Biochemist: The target is a DUF596 domain-containing protein from Gammaproteobacteria.

Target sequence: MLLCCRDSEEFKEIVEWSQGLAVDALWLSVCKTFSCEGYNDRKRIFLQVLAELILEGRVFLANGDRLKGDVVEQIAAFDSAWPAEQDTDEALFWITKDGVSWVPGGLVWVYKDGTEVWT

Starting minibinder sequence: SNELIDEVIEFVEEVREEINEALKKKDEKKLRELKEKSRKKVKELLKKAGDPREQRILARIRLAIEKVDDIYPHFRLIFSLLSVAKFLKRNQ

The predicted pose of the binder on its target:
Amino acid sequence: MLLCCRDSEEFKEIVEWSQGLAVDALWLSVCKTFSCEGYNDRKRIFLQVLAELILEGRVFLANGDRLKGDVVEQIAAFDSAWPAEQDTDEALFWITKDGVSWVPGGLVWVYKDGTEVWT
Amino acid sequence: SNELIDEVIEFVEEVREEINEALKKKDEKKLRELKEKSRKKVKELLKKAGDPREQRILARIRLAIEKVDDIYPHFRLIFSLLSVAKFLKRNQ
């Protein structure tokens, strides 16, 4: 129940709402789809969805350059940088309430024709 | 309001094309021009925002923009604004 498999209706919905958009939309989509879950469970689900998108090759993370490391290392970097819940903005996910950018990298969406959408 | 949301989407979509072109050409001067253009646009949009949620979002983007010197983090903030605007439009 707390896991979001790539074949689930929840995963498909999250991708539908957020595809081609920045990490903020991905977070908002998780929060909408799992609105009855607590913050820590939504965080776990977000990281799971992100990992799955990276593993499938649909997304990579970049901060000017593609982030180094395998998916496990990149998710750990995301988790390590994640601020305390009280410091986060609900809509502007990767910016703290005082305007500090905390996300290790932004989403780059990769399509079958090789098109990359940098967010 | 839908008018403000549409203005945000329209502006960032237009600038996105110009940013991507400038990145391919490594046109540093054009990138700095687009950075300043987008910074000024955010300030303009903030003045127009009447809804508290719109005001909060735009004010936080402006604050974050003022804390970054590098072009890439700046444009990521602009694209974050686009993404939130599109999400809000879908979820009216």

Structural biologist: All the structures and binding outcomes here are computational estimates, and none has been measured.

Biochemist: What happens with R60Q and S80W in the binder?

Structural biologist: Arg60, on helix 3, forms a salt bridge with the target's Asp89 and lies against its Leu92 and Lys97. Ser80, on helix 4, hydrogen-bonds to the target's Asp24 and Trp94. Computed binding goes down, and the variant cannot be placed reliably on the target. Glutamine gives up the charge pairing and tryptophan may crowd the serine's site, so either could be responsible.

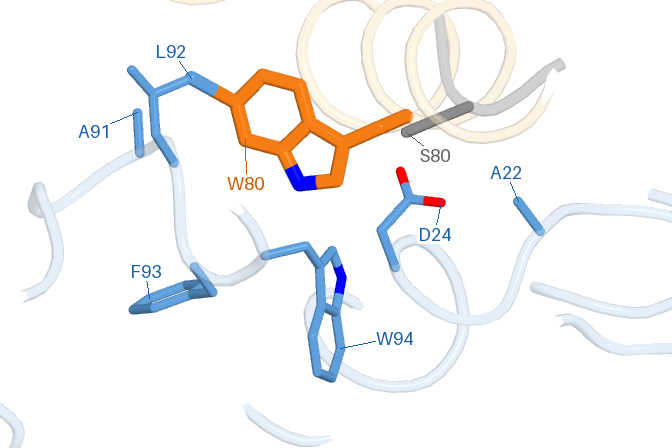
S80W beside the target's Asp24, Leu92 and Trp94, with the old side chain gray, the new one orange and target residues blue. Here and below, any dashes link polar atoms that lie close in one sampled model; the discussion ignores those that don't recur across predictions.

Biochemist: What about R76V with S80R?

Structural biologist: Arg76, also on helix 4, hydrogen-bonds to the target's Asn63 and rests on its Trp94, which Ser80 touches too. The pair is predicted to impair binding, with no dependable model of the complex. Valine lacks arginine's reach, while an arginine at 80 may be too long, even with the target's acidic Asp24 nearby.

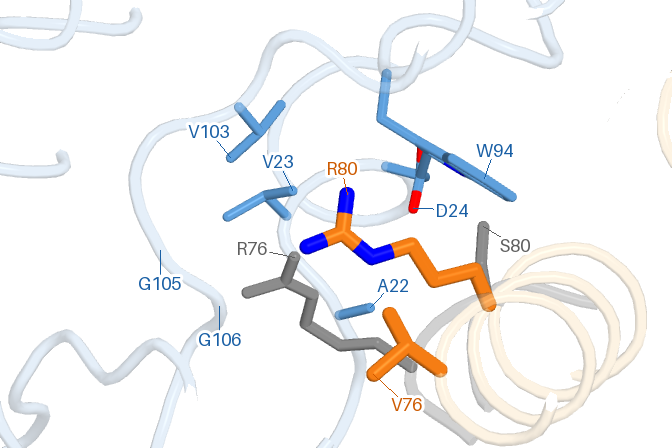
S80R and R76V near the target's Asp24 and Trp94.

Biochemist: And F79S with S80K?

Structural biologist: Phe79 sits against the target's Thr119, one position before the hydrogen-bonding Ser80. This variant is predicted to bind more weakly, and its position on the target is uncertain. Losing the ring may matter, as may fitting a long lysine into the serine's place.

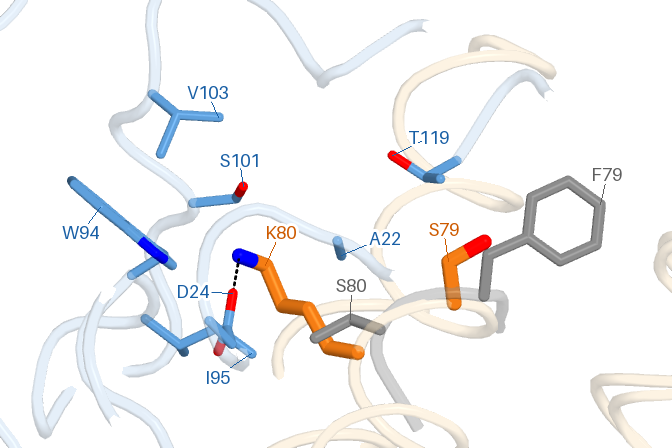
F79S and S80K with the target's Asp24, Trp94 and Thr119.

Biochemist: How do R76K and S80E fare?

Structural biologist: They replace the side chains that hydrogen-bond to the target's Asn63, Asp24 and Trp94. The result is a predicted loss, again without a trustworthy arrangement. Lysine keeps the charge at 76, and glutamate could repel the target's Asp24. Since both charges accompany losses at 80, I suspect size matters there, though each comes with a second change.

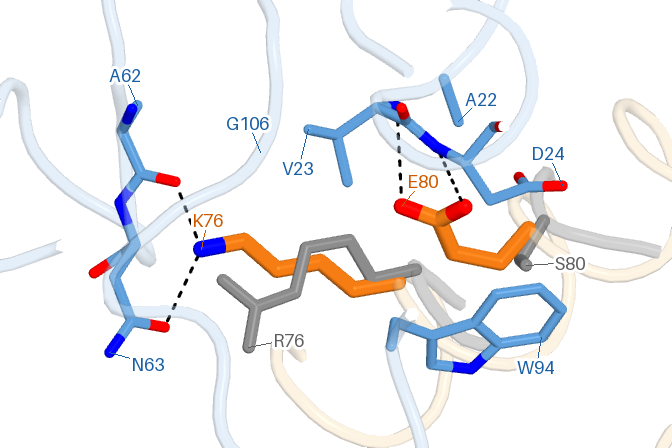
R76K and S80E near the target's Asp24, Asn63 and Trp94.

Biochemist: What do F87M and R90M do?

Structural biologist: Further along helix 4, Phe87 contacts the target's Leu28 and Lys32, while Arg90 lies on its Trp17 and hydrogen-bonds to that residue's backbone. The changes are predicted to be neutral, so the parent sequence stays. Both methionines touch the target's Trp17, and Met87 also reaches its Leu28. Flexible, hydrophobic side chains may cover this patch well enough to offset the missing hydrogen bond.

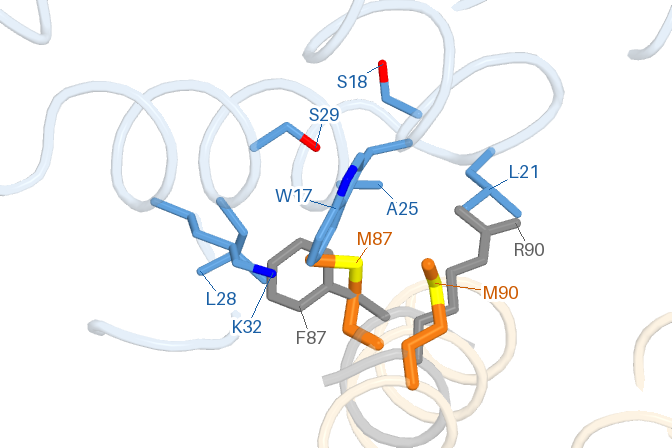
F87M and R90M beside the target's Trp17, Leu28 and Lys32.

Biochemist: What about R76Y and L77Q?

Structural biologist: Arg76 meets the target's Asn63 and Trp94, and Leu77 nestles against its Trp94 and Ile95. Computed binding drops. Tyr76 touches the target's Asn63, Trp94 and Thr119 and hydrogen-bonds to its Gly64 backbone. Gln77 keeps the target's Ile95 and bonds to its Ser101, but leaves Trp94, as does Ser80's hydrogen bond. The new polar contacts may not repay the cost of putting an amide on a hydrophobic surface.

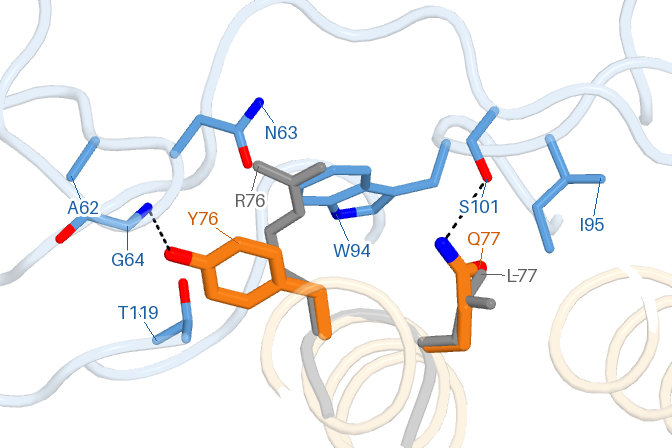
R76Y and L77Q with the target's Asn63, Gly64, Trp94, Ile95 and Ser101.

Biochemist: And K41R with E66L?

Structural biologist: Neither Lys41 on helix 2 nor Glu66 on helix 3 has a lasting contact with the target. Computed binding is essentially unchanged, and the parent sequence stands. The replacements also stay clear of the target. Elsewhere, the binder's Arg56 loses its salt bridge to the target's Asp89, apparently at little net cost.

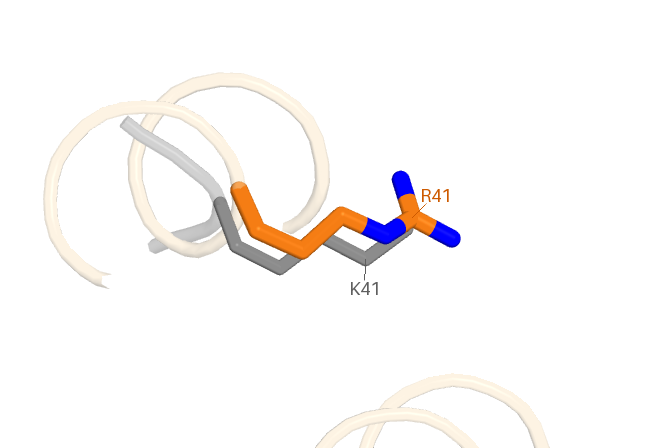
K41R, with the old binder overlaid on the new pose and no target residue near enough to draw.

Biochemist: How do R16E and A64N compare?

Structural biologist: Arg16, on helix 1, only grazes the target's Val117, while Ala64, on helix 3, fits against its Ile95 and Gly99. The predicted effect is neutral, so neither is kept. Glu16 makes no stable contact, and Asn64 just brushes the alanine's partners. These contacts seem to leave room for variation.

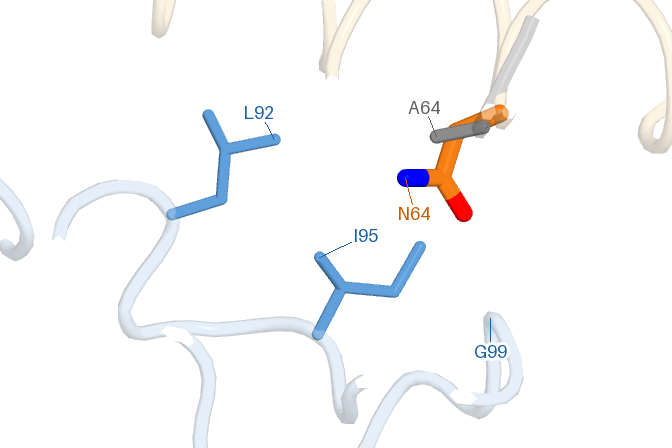
A64N near the target's Leu92, Ile95 and Gly99, with the old binder overlaid on the new pose.

Biochemist: What happens with S80F and F87I?

Structural biologist: Ser80 bonds to the target's Asp24 and Trp94, and Phe87 covers its Leu28 and Lys32. The variant is predicted to be deleterious, and no clear binding arrangement emerges. Phenylalanine adds bulk at 80 and cannot replace the hydroxyl's hydrogen bonds, though the shorter isoleucine at 87 may contribute.

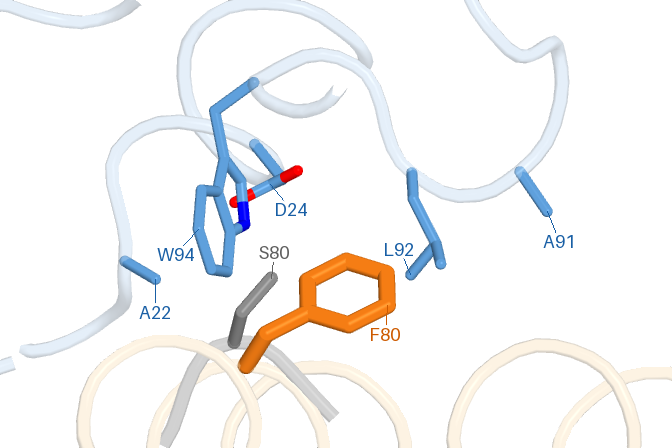
S80F beside the target's Asp24, Leu92 and Trp94.

Biochemist: What about D70E and L88V?

Structural biologist: Asp70, in the loop between helices 3 and 4, and Leu88, on helix 4, are both out of regular contact with the target. This variant is predicted to bind more tightly and becomes the parent sequence. Neither new residue engages the target. The binder's Arg90 gains contact with the target's Leu21, while its Leu77 slips off the target's Trp94. Those shifts do not clearly explain the gain.

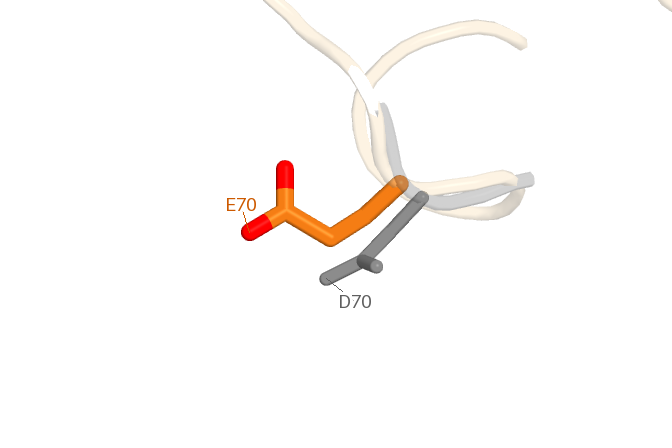
D70E, with no target residue close enough to show.

Biochemist: And K67M with L77I?

Structural biologist: Lys67, on helix 3, hydrogen-bonds to the backbone of the target's Asp98, and Leu77 now only skims its Ile95 and Ser101. Computed binding falls sharply. Ile77 reaches the target's Trp94, but Met67 merely brushes its Asp98 and Gly99, and the binder's Arg56, Ile57 and Leu63 lose contacts. Without the lysine's amino group, helix 3 may lose an anchor, although the branched isoleucine could also disturb the fit.

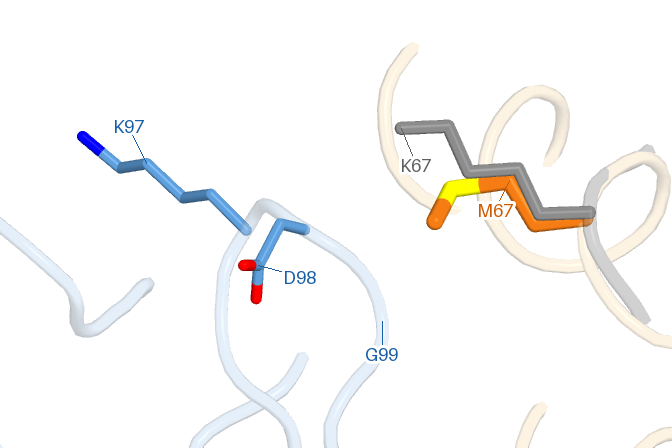
K67M near the target's Lys97, Asp98 and Gly99, with the old binder overlaid on the new pose.

Biochemist: What do R56P and F79L do?

Structural biologist: Arg56, on helix 3, forms salt bridges with the target's Asp89 and Glu90, and Phe79 touches its Thr119. There is a large predicted loss. Leu79 keeps its partner, but Pro56 has none, and the binder's Ile57 and Ile61 leave the target's Leu92. Proline removes the charge and lacks a backbone NH, so it may distort the helix.

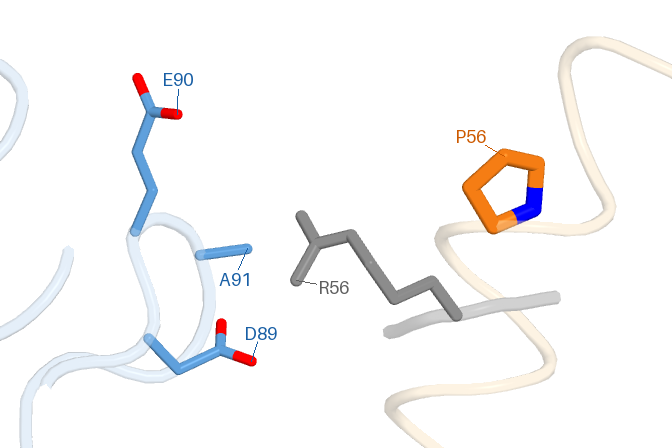
R56P beside the target's Asp89, Glu90 and Ala91.

Biochemist: How about K41R with P73I?

Structural biologist: Neither Lys41 nor Pro73, near the start of helix 4, touches the target consistently. The pair is predicted to improve binding, and both join the parent sequence. Arg41 remains away from the interface, Ile73 lightly touches the target's Asn63, Trp94 and Ser101, and the binder's Leu77 returns to that tryptophan. Added hydrophobic contact is a plausible reason, especially as K41R appeared in a neutral variant, but P73I is not tested alone.

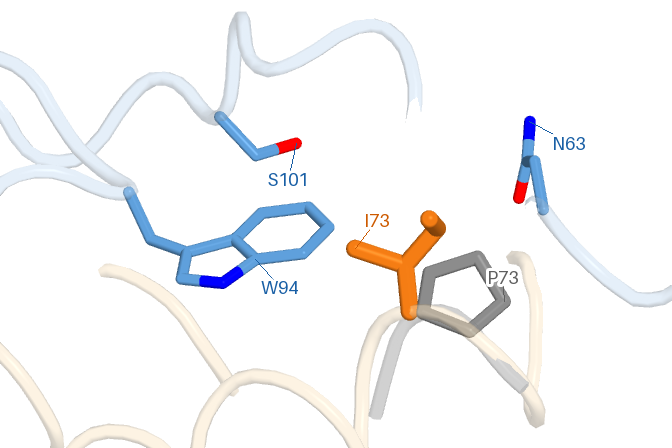
P73I near the target's Asn63, Trp94 and Ser101.

Biochemist: And Y72N with V84R?

Structural biologist: Both are on helix 4, where Tyr72 lies against the target's Asn63 and Gly64, and Val84 against its Ala91. The variant is predicted to bind far more weakly and has no reliable placement. Arginine may be too large and charged for the valine's site, while asparagine gives up the tyrosine's broad surface.

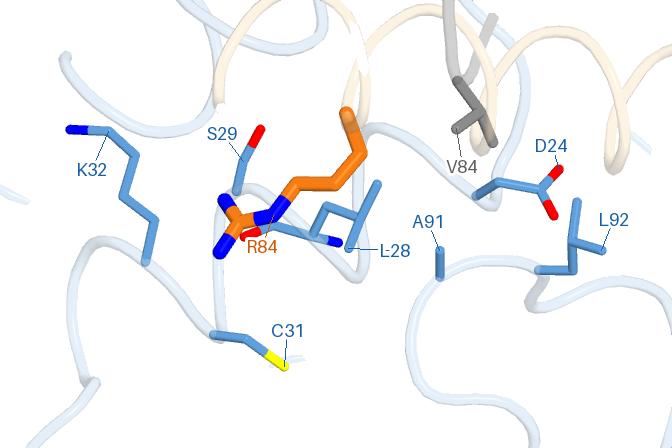
V84R near the target's Asp24, Leu28 and Ala91, with the variant overlaid on the earlier design's pose.

Biochemist: What happens with I61A and K67E?

Structural biologist: On helix 3, Ile61 contacts the target's Leu92, and Lys67 bonds to its Asp98 backbone. The combination is predicted to be strongly deleterious. Ala61 hardly reaches its partner, Glu67 holds no contact, and the binder's Ile57 and Ala64 lose contacts too. Like methionine, glutamate cannot donate the lysine's hydrogen bond, and shrinking the isoleucine probably loosens the helix further.

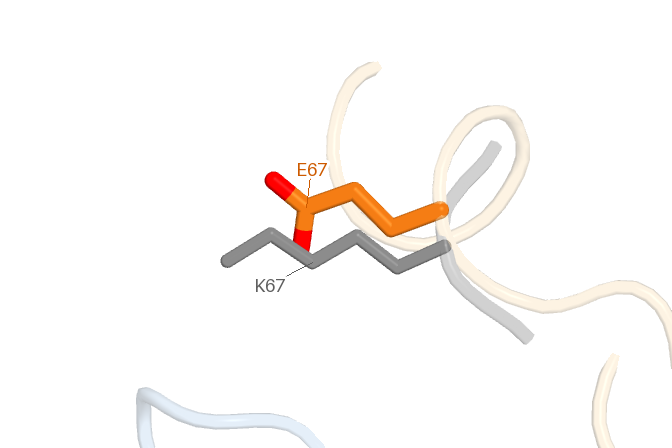
K67E, with the old binder overlaid on the new pose and no target residue within drawing range.

Biochemist: What about Y72R and F87I?

Structural biologist: Tyr72 rests on the target's Asn63 and Gly64, and Phe87 spans its Leu28, Ser29 and Lys32. Computed binding goes down steeply. Arg72 retains only the target's Gly64, while Ile87 keeps its Leu28 and trades the others for Trp17 and Ala25. Both changes remove rings. Given the neutral methionine variant, position 87 may need reach more than aromaticity, but its share of the loss is unclear.

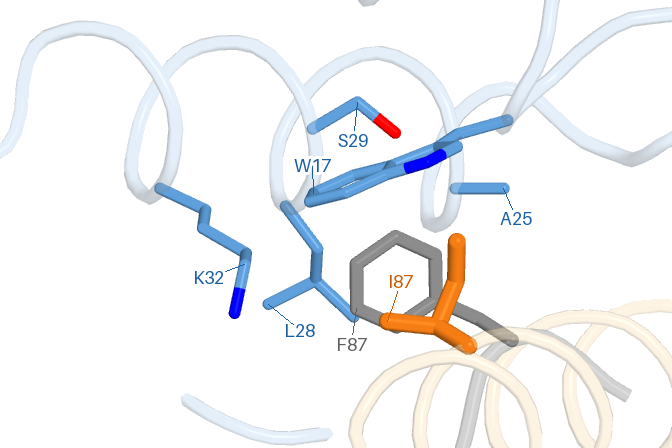
F87I with the target's Trp17, Ala25, Leu28, Ser29 and Lys32.

Biochemist: And I57N with S80F?

Structural biologist: Ile57, on helix 3, leans on the target's Leu92, while Ser80 bonds to its Asp24 and touches its Trp94. The pair is predicted to impair binding severely. Asn57 loses contact, and Phe80 presses on the target's Asp24 and Leu92 without the hydrogen bond. The binder's Ile61 also leaves that leucine. The ring may wedge the surfaces apart, while asparagine suits the hydrophobic patch poorly.

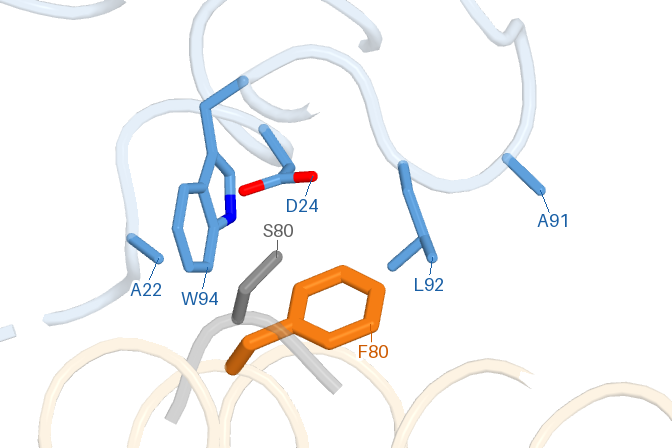
S80F near the target's Asp24, Leu92 and Trp94.

Biochemist: How do E66L and D69Q fare?

Structural biologist: Glu66 on helix 3 and Asp69 in the following loop have no persistent target partners. They give a predicted gain and are carried into the parent sequence. Neither replacement touches the target, but the binder shifts: its Ile57 moves from the target's Leu92 to Leu28 and Ala91, and its Arg60 also meets that alanine. Removing negative charges might ease the approach to the target's acidic loop, but the contacts do not establish a cause.

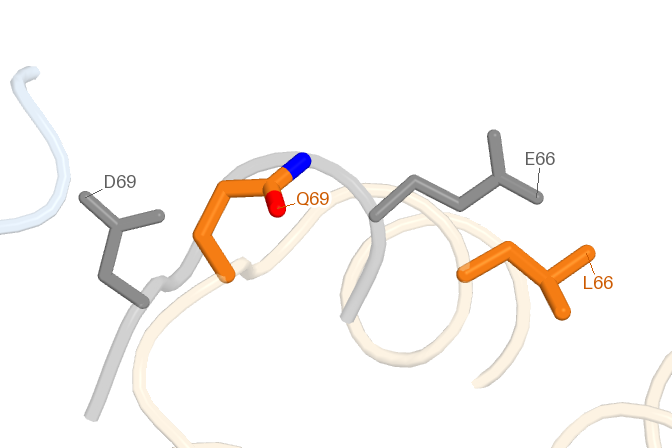
E66L and D69Q, with the old binder overlaid on the new pose and no target residue close enough to draw.

Biochemist: What do K43R and F75H do?

Structural biologist: Lys43 on helix 2 and Phe75 on helix 4 both lack stable target contacts. Computed binding drops substantially. The replacements make none either, yet the binder's Ile57 and Arg60 lose their newly gained contacts. Phe75 may support the binder's own fold in a way the more polar histidine cannot, though that is conjecture.

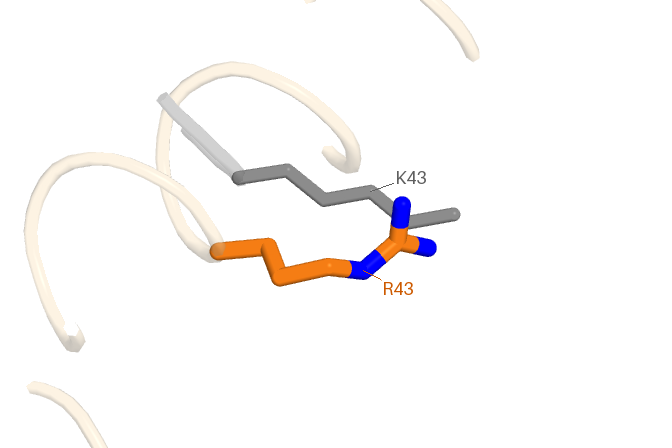
K43R, with no target residue near enough to show.

Biochemist: Which design is best overall?

Structural biologist: The one carrying K41R, E66L, D69Q, D70E, P73I and L88V. It is predicted to bind much more tightly than the starting design, with a confidently modelled interface. Among the changed residues, only Ile73 sits against the target, at its Ser101.

Final sequence: SNELIDEVIEFVEEVREEINEALKKKDEKKLRELKEKSRKRVKELLKKAGDPREQRILARIRLAILKVQEIYIHFRLIFSLLSVAKFVKRNQ

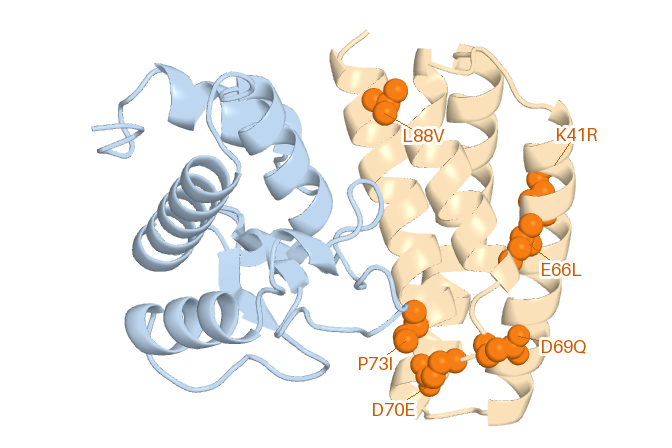
The final complex, with the target pale blue, the binder pale orange and side chains that differ from the start as orange spheres.

Biochemist: So what does this target want from a binder?

Structural biologist: The predictions favor an interface carried by helices 3 and 4. On helix 3, they favor hydrophobic Ile57 and Ile61 against the target's Leu28, Ala91 and Leu92, and a positive Arg60 paired with its Asp89 and Glu90. On helix 4, they favor a small Ser80 hydrogen-bonding to the target's Asp24, a compact Val84 against its Leu28, and Arg76 on its Trp94, with Ile73 nearby. The binder's Ser83 bonds to the target's Ala22 backbone, while Phe87 and Arg90 cover the patch around its Trp17, where methionines also appear tolerated.

Because the changes come in pairs, individual preferences remain inferences. The predictions argue most consistently against larger residues at binder position 80, and also against arginine at 84, isoleucine at 87, proline at 56 and small or polar replacements at 57 and 61. They favor keeping Lys67, Tyr72 and Phe75, even though these are not among the final contacts. Positions away from the target deserve care too, since changes there accompany both predicted gains and a large predicted loss.